Researcher: The target is Sigma-24 (FecI-like) from Chlorobiaceae: MTTIKKSPIDLLDDIYSLAYWMTGSEKATSELVNMTYVNADMRSEETAILKTFRECYIDRYGQETDFCIDSIDCKPERNLMAVLRQWAADIKLSVLLNEISGLKHAEISEIIGKPVETIRTWLFLGRKLLVSDMLLKVSA

The starting design is a 70-residue minibinder: RILSLAEKREFPRQFREINAPNKRELQRVVDAIDASGSEAERAALRIQAARIIRRIERDFRRHARRFEAQ

Modelled complex:
């Protein structure tokens, strides 16, 4: 059974809600939604828009994960926290895509860029972390 | 503050109901842009679309504030 793909306009509610739960801020939500739709057009597929959403989020909030690729003066403790933050972001987004947007493992795998088996494992563990609110603490 | 998974699901469900009229109106405007053969008409329709998009953002902010005030 295939999931009915939402149009860009139908998807707008999901993008707002995903942005809100990922950032915890009205202002950050508005910025992220705007960035997503500026970088995609009204004819893009649901999966393409969601890929764009993830890329915008990581570019804005996850930038520290890539700084060690070309530099030996990266601090190990910052690198570890940056890696954990990126993984936490992708795990959190994976759980939200499944629970709120109703996407299946294969669709999430395509959006996140990880193997389906990784997504399955992340959904199992991430549901536990999401319930404890460890992944969703974004503001005081 | 700590939100349950049920609360995290309820927020987007509520917003979908609030925003459904806006989405229908925006869809009609977008369809009209696609069907138009006049650039002047398309420009006017794009202004209408921008107004609807600003209303969606305003409605979202209001929903978020109400949800957090509970």
């Amino acid at each position: 059974m295939t999931t009915i793909k939402k149009s860009p306009i139908d998807l707008l509610d999901d993008i707002y809600s995903l942005a809100y739960w990922m950032t915890g801020s009205e202002k950050a939500t508005s910025e992220l939604v705007n960035m997503t739709y500026v970088n995609a057009d009204m004819r893009s597929e649901e999966t393409a828009i969601l890929k764009t959403f993830r890329e915008c989020y990581i570019d804005r909030y996850g930038q520290e994960t890539d700084f060690c690729i070309d530099s030996i003066d990266c601090k190990p403790e910052r690198n570890l926290m940056a890696v954990l933050r990126q993984w936490a972001a992708d795990i959190k987004l994976s759980v939200l895509l499944n629970e709120i947007s109703g996407l299946k493992h294969a669709e999430i795998s395509e959006i996140i860029g990880k193997p389906v088996e990784t997504i399955r494992t992340w959904l199992f563990l991430g549901r536990k972390l999401l319930v404890s609110d460890m992944l969703l603490k974004v503001s005081a | 503050r700590i939100l349950s998974l049920a609360e995290k699901r309820e927020f987007p469900r509520q917003f979908r109901e609030i925003n459904a009229p806006n989405k229908r109106e925006l869809q009609r405007v977008v369809d009209a842009i696609d069907a138009s053969g006049s650039e002047a008409e398309r420009a006017a329709l794009r202004i209408q679309a921008a107004r609807i998009i600003r209303r969606i953002e305003r409605d979202f902010r209001r929903h978020a504030r109400r949800f957090e005030a509970q």

Where do they meet?

Modeller: The binder's two helices cover a mostly helical site, where the target offers aromatic Tyr16, Tyr20 and Trp21, aliphatic Ile9 and Ile100, and acidic Asp13, Asp14, Glu26 and Glu99. All structures and binding changes here are computed, not measured. Each design is compared with the reference, the best so far.

Researcher: The binder's Ala64, in helix 2, rests against target Tyr20. Does binding get worse or better with A64V?

Modeller: Most likely neither, by the prediction. Valine also reaches target Glu26, but binder Arg65 stops packing there, so the changes may cancel.

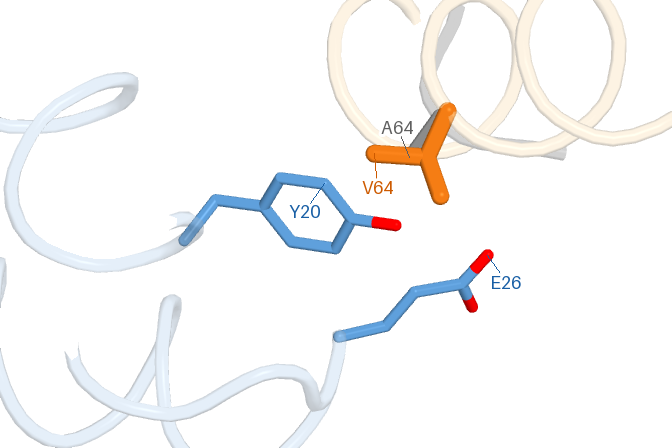
A64V, with the old side chain gray, the new one orange, and target Tyr20 and Glu26 blue. In every panel, a dashed line is a polar contact in that particular model; the text goes by what most predictions agree on, which may be fewer bonds.

Researcher: In binder helix 1, Phe15 touches target Asp13 and Tyr16, while Lys23 touches Ile9 and forms a salt bridge with Asp13. Would you expect F15I+K23Y to help engagement?

Modeller: No, it is predicted to hinder it greatly. The binder cannot be placed with confidence, so its new contacts are unknown. Losing the ring, the charge or both could be responsible.

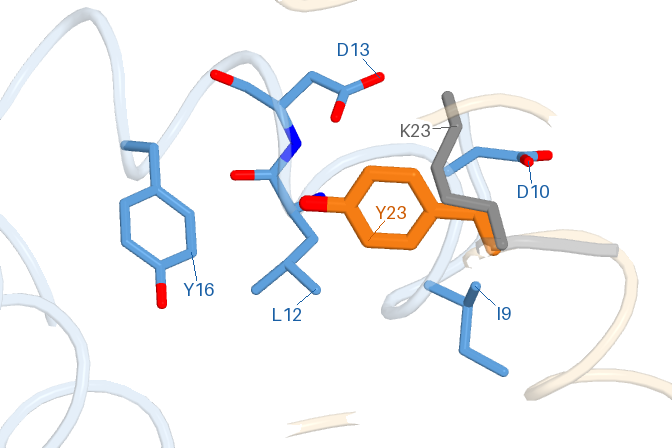
K23Y, overlaid on the earlier pose, near target Ile9, Asp13 and Tyr16.

Researcher: Binder Arg16 touches target Asp13 and pairs with Asp14, close to the positive Lys6. Should R16K be avoided?

Modeller: Not necessarily; it is predicted to be neutral. Lysine loses both aspartate contacts and stays near Lys6, suggesting those contacts add little overall.

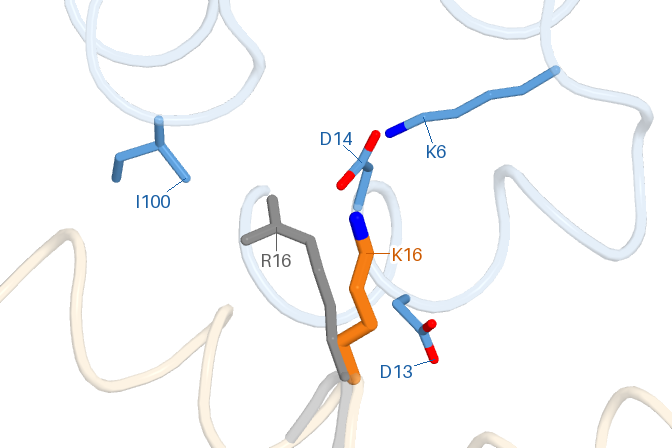
R16K near target Lys6, Asp13 and Asp14.

Researcher: Leu3, in the binder's opening loop, lies against target Trp21. Briefly: L3F and binding?

Modeller: A large predicted improvement, making this the reference. Phenylalanine meets the same tryptophan, and its flat ring probably fits the broad indole better.

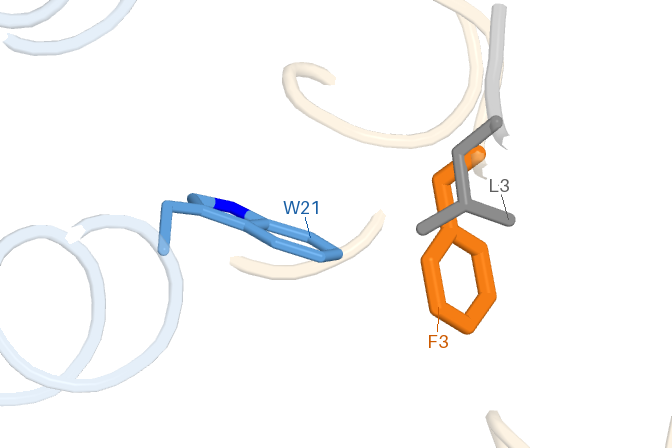
L3F beside target Trp21.

Researcher: Back to binder Ala64, against target Tyr20. Is A64W worse at binding than the reference?

Modeller: Yes, it is modelled as worse. Tryptophan touches Tyr20 and Glu26, but binder Phe15, Glu57 and Glu68 lose contacts with target Tyr16, Ser30 and Tyr20, respectively. Its bulk may shift the surrounding interface.

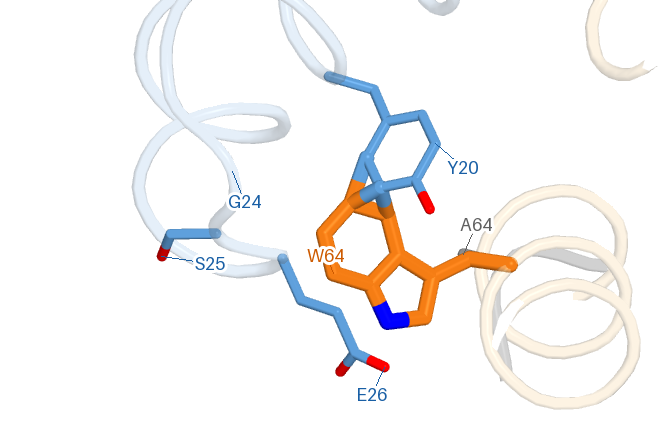
A64W beside target Tyr20 and Glu26.

Researcher: Binder Phe3 now sits on target Trp21. After F3Q, does the binder attach better?

Modeller: No, it is expected to attach far less well. Glutamine still reaches Trp21, but a polar amide is probably a poor substitute for a hydrophobic ring.

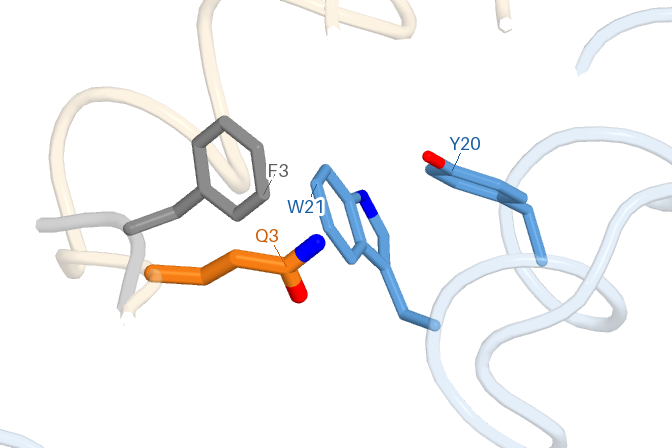
F3Q near target Tyr20 and Trp21.

Researcher: Ile56, in binder helix 2, contacts target Leu12 and Tyr16. Does I56L make binding worse or better?

Modeller: Neither, as predicted. Leucine keeps Tyr16 but loses Leu12, and binder Glu57 stops packing against target Ser30. Those contacts appear dispensable.

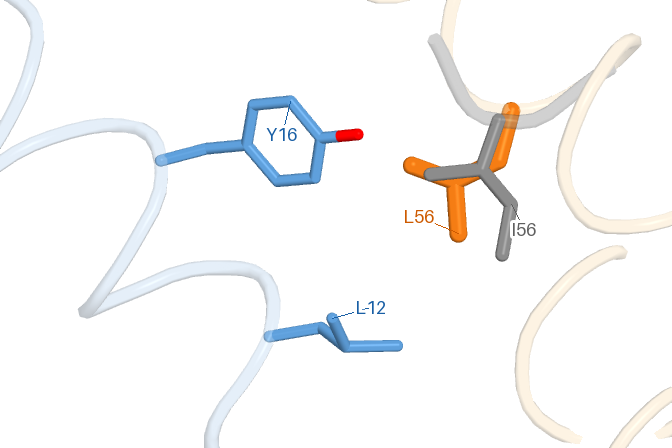
I56L beside target Leu12 and Tyr16.

Researcher: Pro12, in binder helix 1, touches target Ser17 and Ile100, and binder Ala64 touches Tyr20. Would you expect P12S+A64V to help?

Modeller: Yes, it is predicted to help, and both mutations join the reference. Ser12 hydrogen-bonds to target Ser17, and Val64 touches Tyr20 and Glu26. Binder Leu5 gains target Val95, and binder Lys23 bonds to the target's Asp10 backbone, while binder Lys8 loses its backbone hydrogen bond to Trp21 and Glu57 its packing on Ser30. Since A64V was neutral earlier, removing a helix-straining proline is a plausible cause, though P12S is not tested alone.

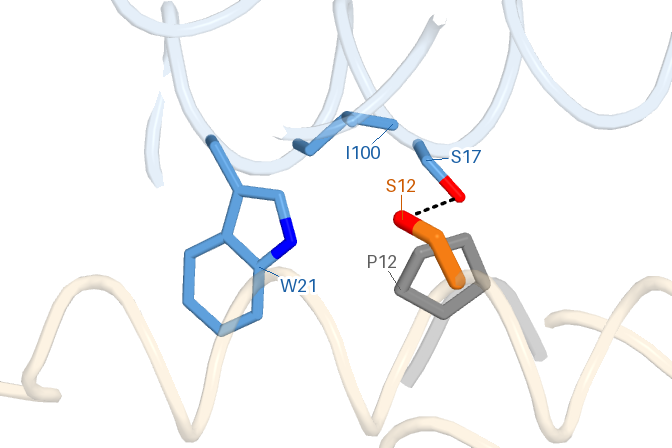
P12S near target Ser17, Trp21 and Ile100.

Researcher: Binder Ser12 has that hydrogen bond to target Ser17. Should S12A be avoided?

Modeller: No, it boosts predicted binding and is carried forward. Alanine gives up the bond and nestles against target Ile100. It favors a helix more than serine or proline does, and its methyl probably suits this nonpolar neighbor.

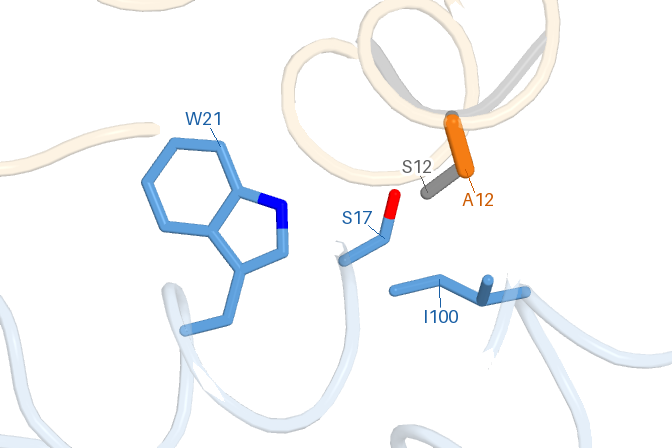
S12A near target Ser17, Trp21 and Ile100.

Researcher: Val30, in binder helix 1, touches target Ile9. Briefly: V30M and binding?

Modeller: No predicted effect. Methionine keeps that contact, and its extra length finds no new partner.

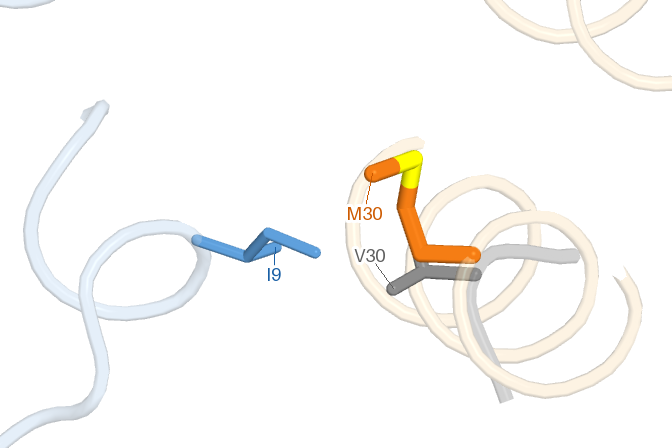
V30M beside target Ile9.

Researcher: Binder Lys23 lies along target Ile9, bonds to the Asp10 backbone and pairs with Asp13. Is K23H worse than the reference?

Modeller: Yes, computed binding is worse. Histidine keeps the same neighbors and hydrogen-bonds to both aspartates, but the salt bridge disappears. A mostly uncharged ring probably serves this acidic patch less well.

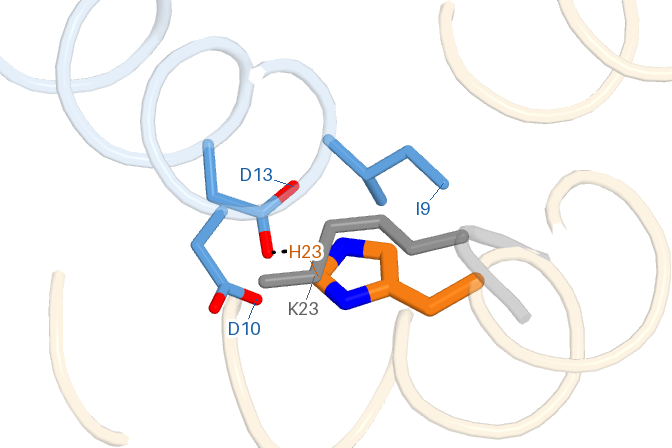
K23H near target Ile9, Asp10 and Asp13.

Researcher: Ala43, in binder helix 2, has no lasting contact with the target. Does the binder attach better after A43E?

Modeller: No, it is expected to attach about as before. Glutamate finds no partner either, as fits a position away from the interface.

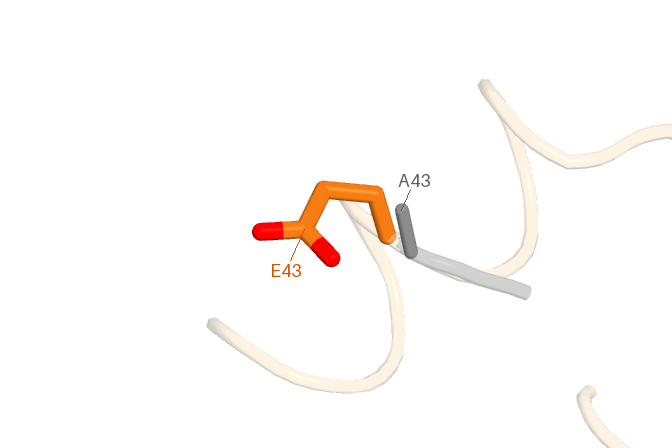
A43E, with no target residue close enough to draw.

Researcher: Returning to binder Phe3 on target Trp21, does binding get worse or better with F3Y?

Modeller: Most likely neither, the prediction says. Tyrosine keeps a ring against Trp21, and its hydroxyl seems to make no difference. Phe3 stays.

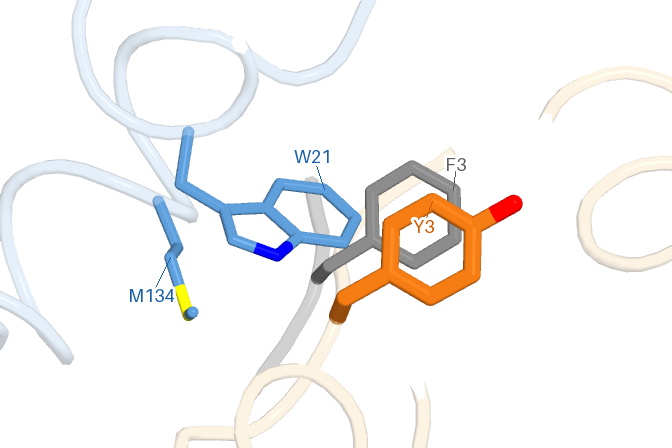
F3Y near target Trp21 and Met134.

Researcher: Glu68, late in binder helix 2, hydrogen-bonds to target Tyr20. Would you expect E68V to help engagement?

Modeller: No, modelled engagement seems unaffected. Valine only grazes Tyr20, while binder Phe60 gains target Ser17. The bond may be worth little, or the new contact may compensate.

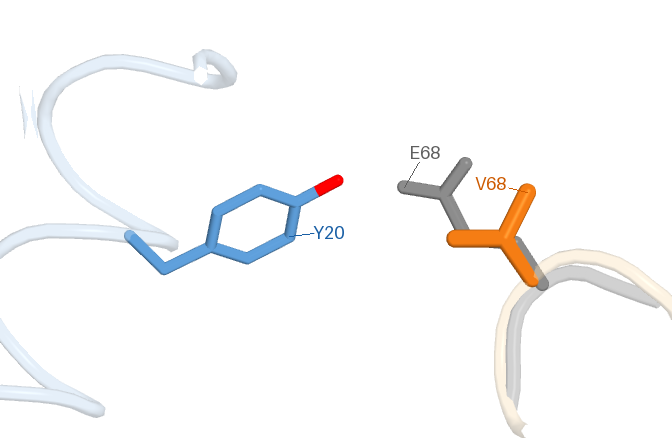
E68V beside target Tyr20.

Researcher: Binder Glu57, in the same helix, hydrogen-bonds to target Ser30. Should E57A be avoided?

Modeller: Not necessarily; the prediction is neutral. Alanine loses the bond and just brushes target Tyr16, so that bond probably contributes little.

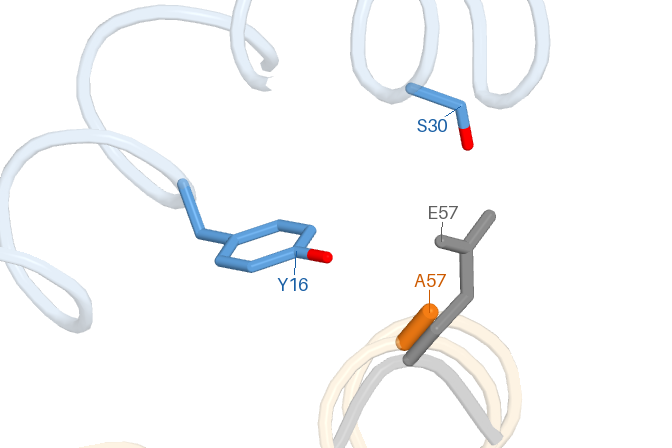
E57A near target Tyr16 and Ser30.

Researcher: Asn19, in binder helix 1, hydrogen-bonds to target Asp13, as Glu57 does to Ser30. Briefly: N19R+E57Y and binding?

Modeller: Severely impaired, in the prediction. Arg19 forms a salt bridge with Asp13, and Tyr57 touches target Tyr16 and Ser30 and bonds to the Glu26 backbone. However, binder Lys23 loses its Asp10 backbone bond and its packing against Asp13. Arginine may crowd that lysine, or tyrosine may fit poorly; their effects cannot be separated.

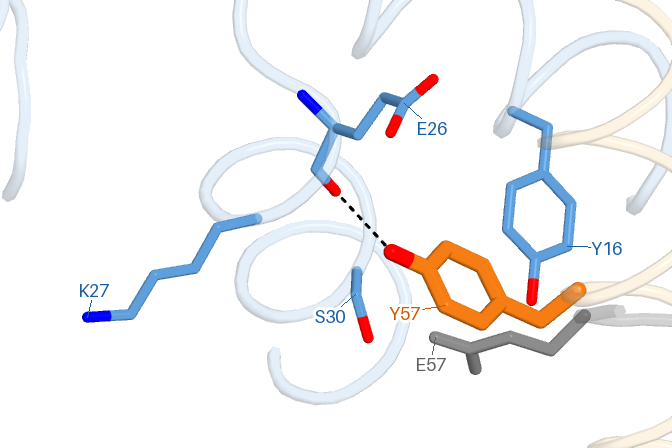
E57Y near target Tyr16, Glu26 and Ser30.

Researcher: Arg61, in binder helix 2, only skims target Glu26 and Ser30. Is R61K worse than the reference?

Modeller: No, predicted binding is equivalent. Lysine settles against Glu26 and keeps the positive charge, which may be why little changes.

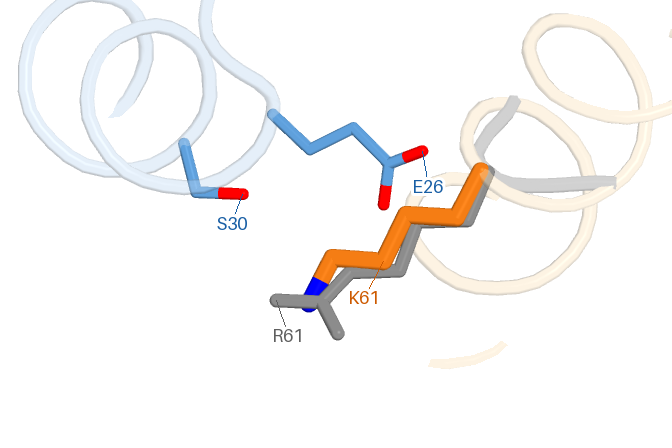
R61K near target Glu26 and Ser30.

Researcher: Which design ranks highest overall?

Modeller: The one carrying L3F+P12A+A64V, which has a confidently modelled interface and is predicted to bind far better than the start: RIFSLAEKREFARQFREINAPNKRELQRVVDAIDASGSEAERAALRIQAARIIRRIERDFRRHVRRFEAQ

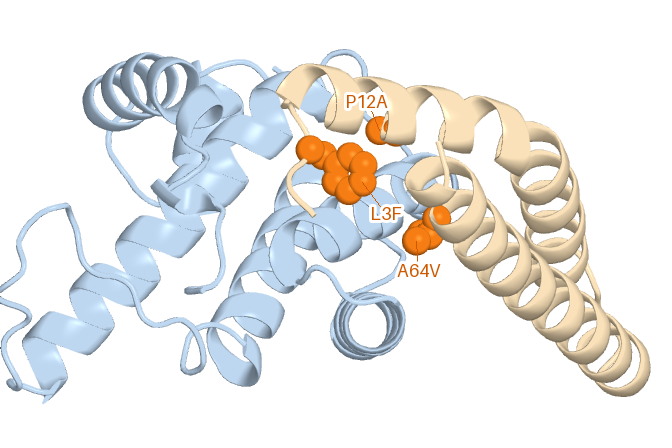
The final complex, with the target pale blue, the binder pale orange and side chains that differ from the start as orange spheres.

Researcher: What does this target want from a binder?

Modeller: The predictions favor an aromatic ring at binder position 3 against target Trp21, a small helix-forming alanine at 12 beside Ile100, and lysine at 23 by Asp10 and Asp13. Binder Phe11, Phe15 and Phe60 cover the target's aromatic patch, though none is tested alone. Alanine or valine suits position 64, and positions 16, 30, 43, 56, 57, 61 and 68 tolerate the single mutations tried. The predictions argue against glutamine at 3, histidine at 23, bulky tryptophan at 64, and the pairs F15I+K23Y and N19R+E57Y.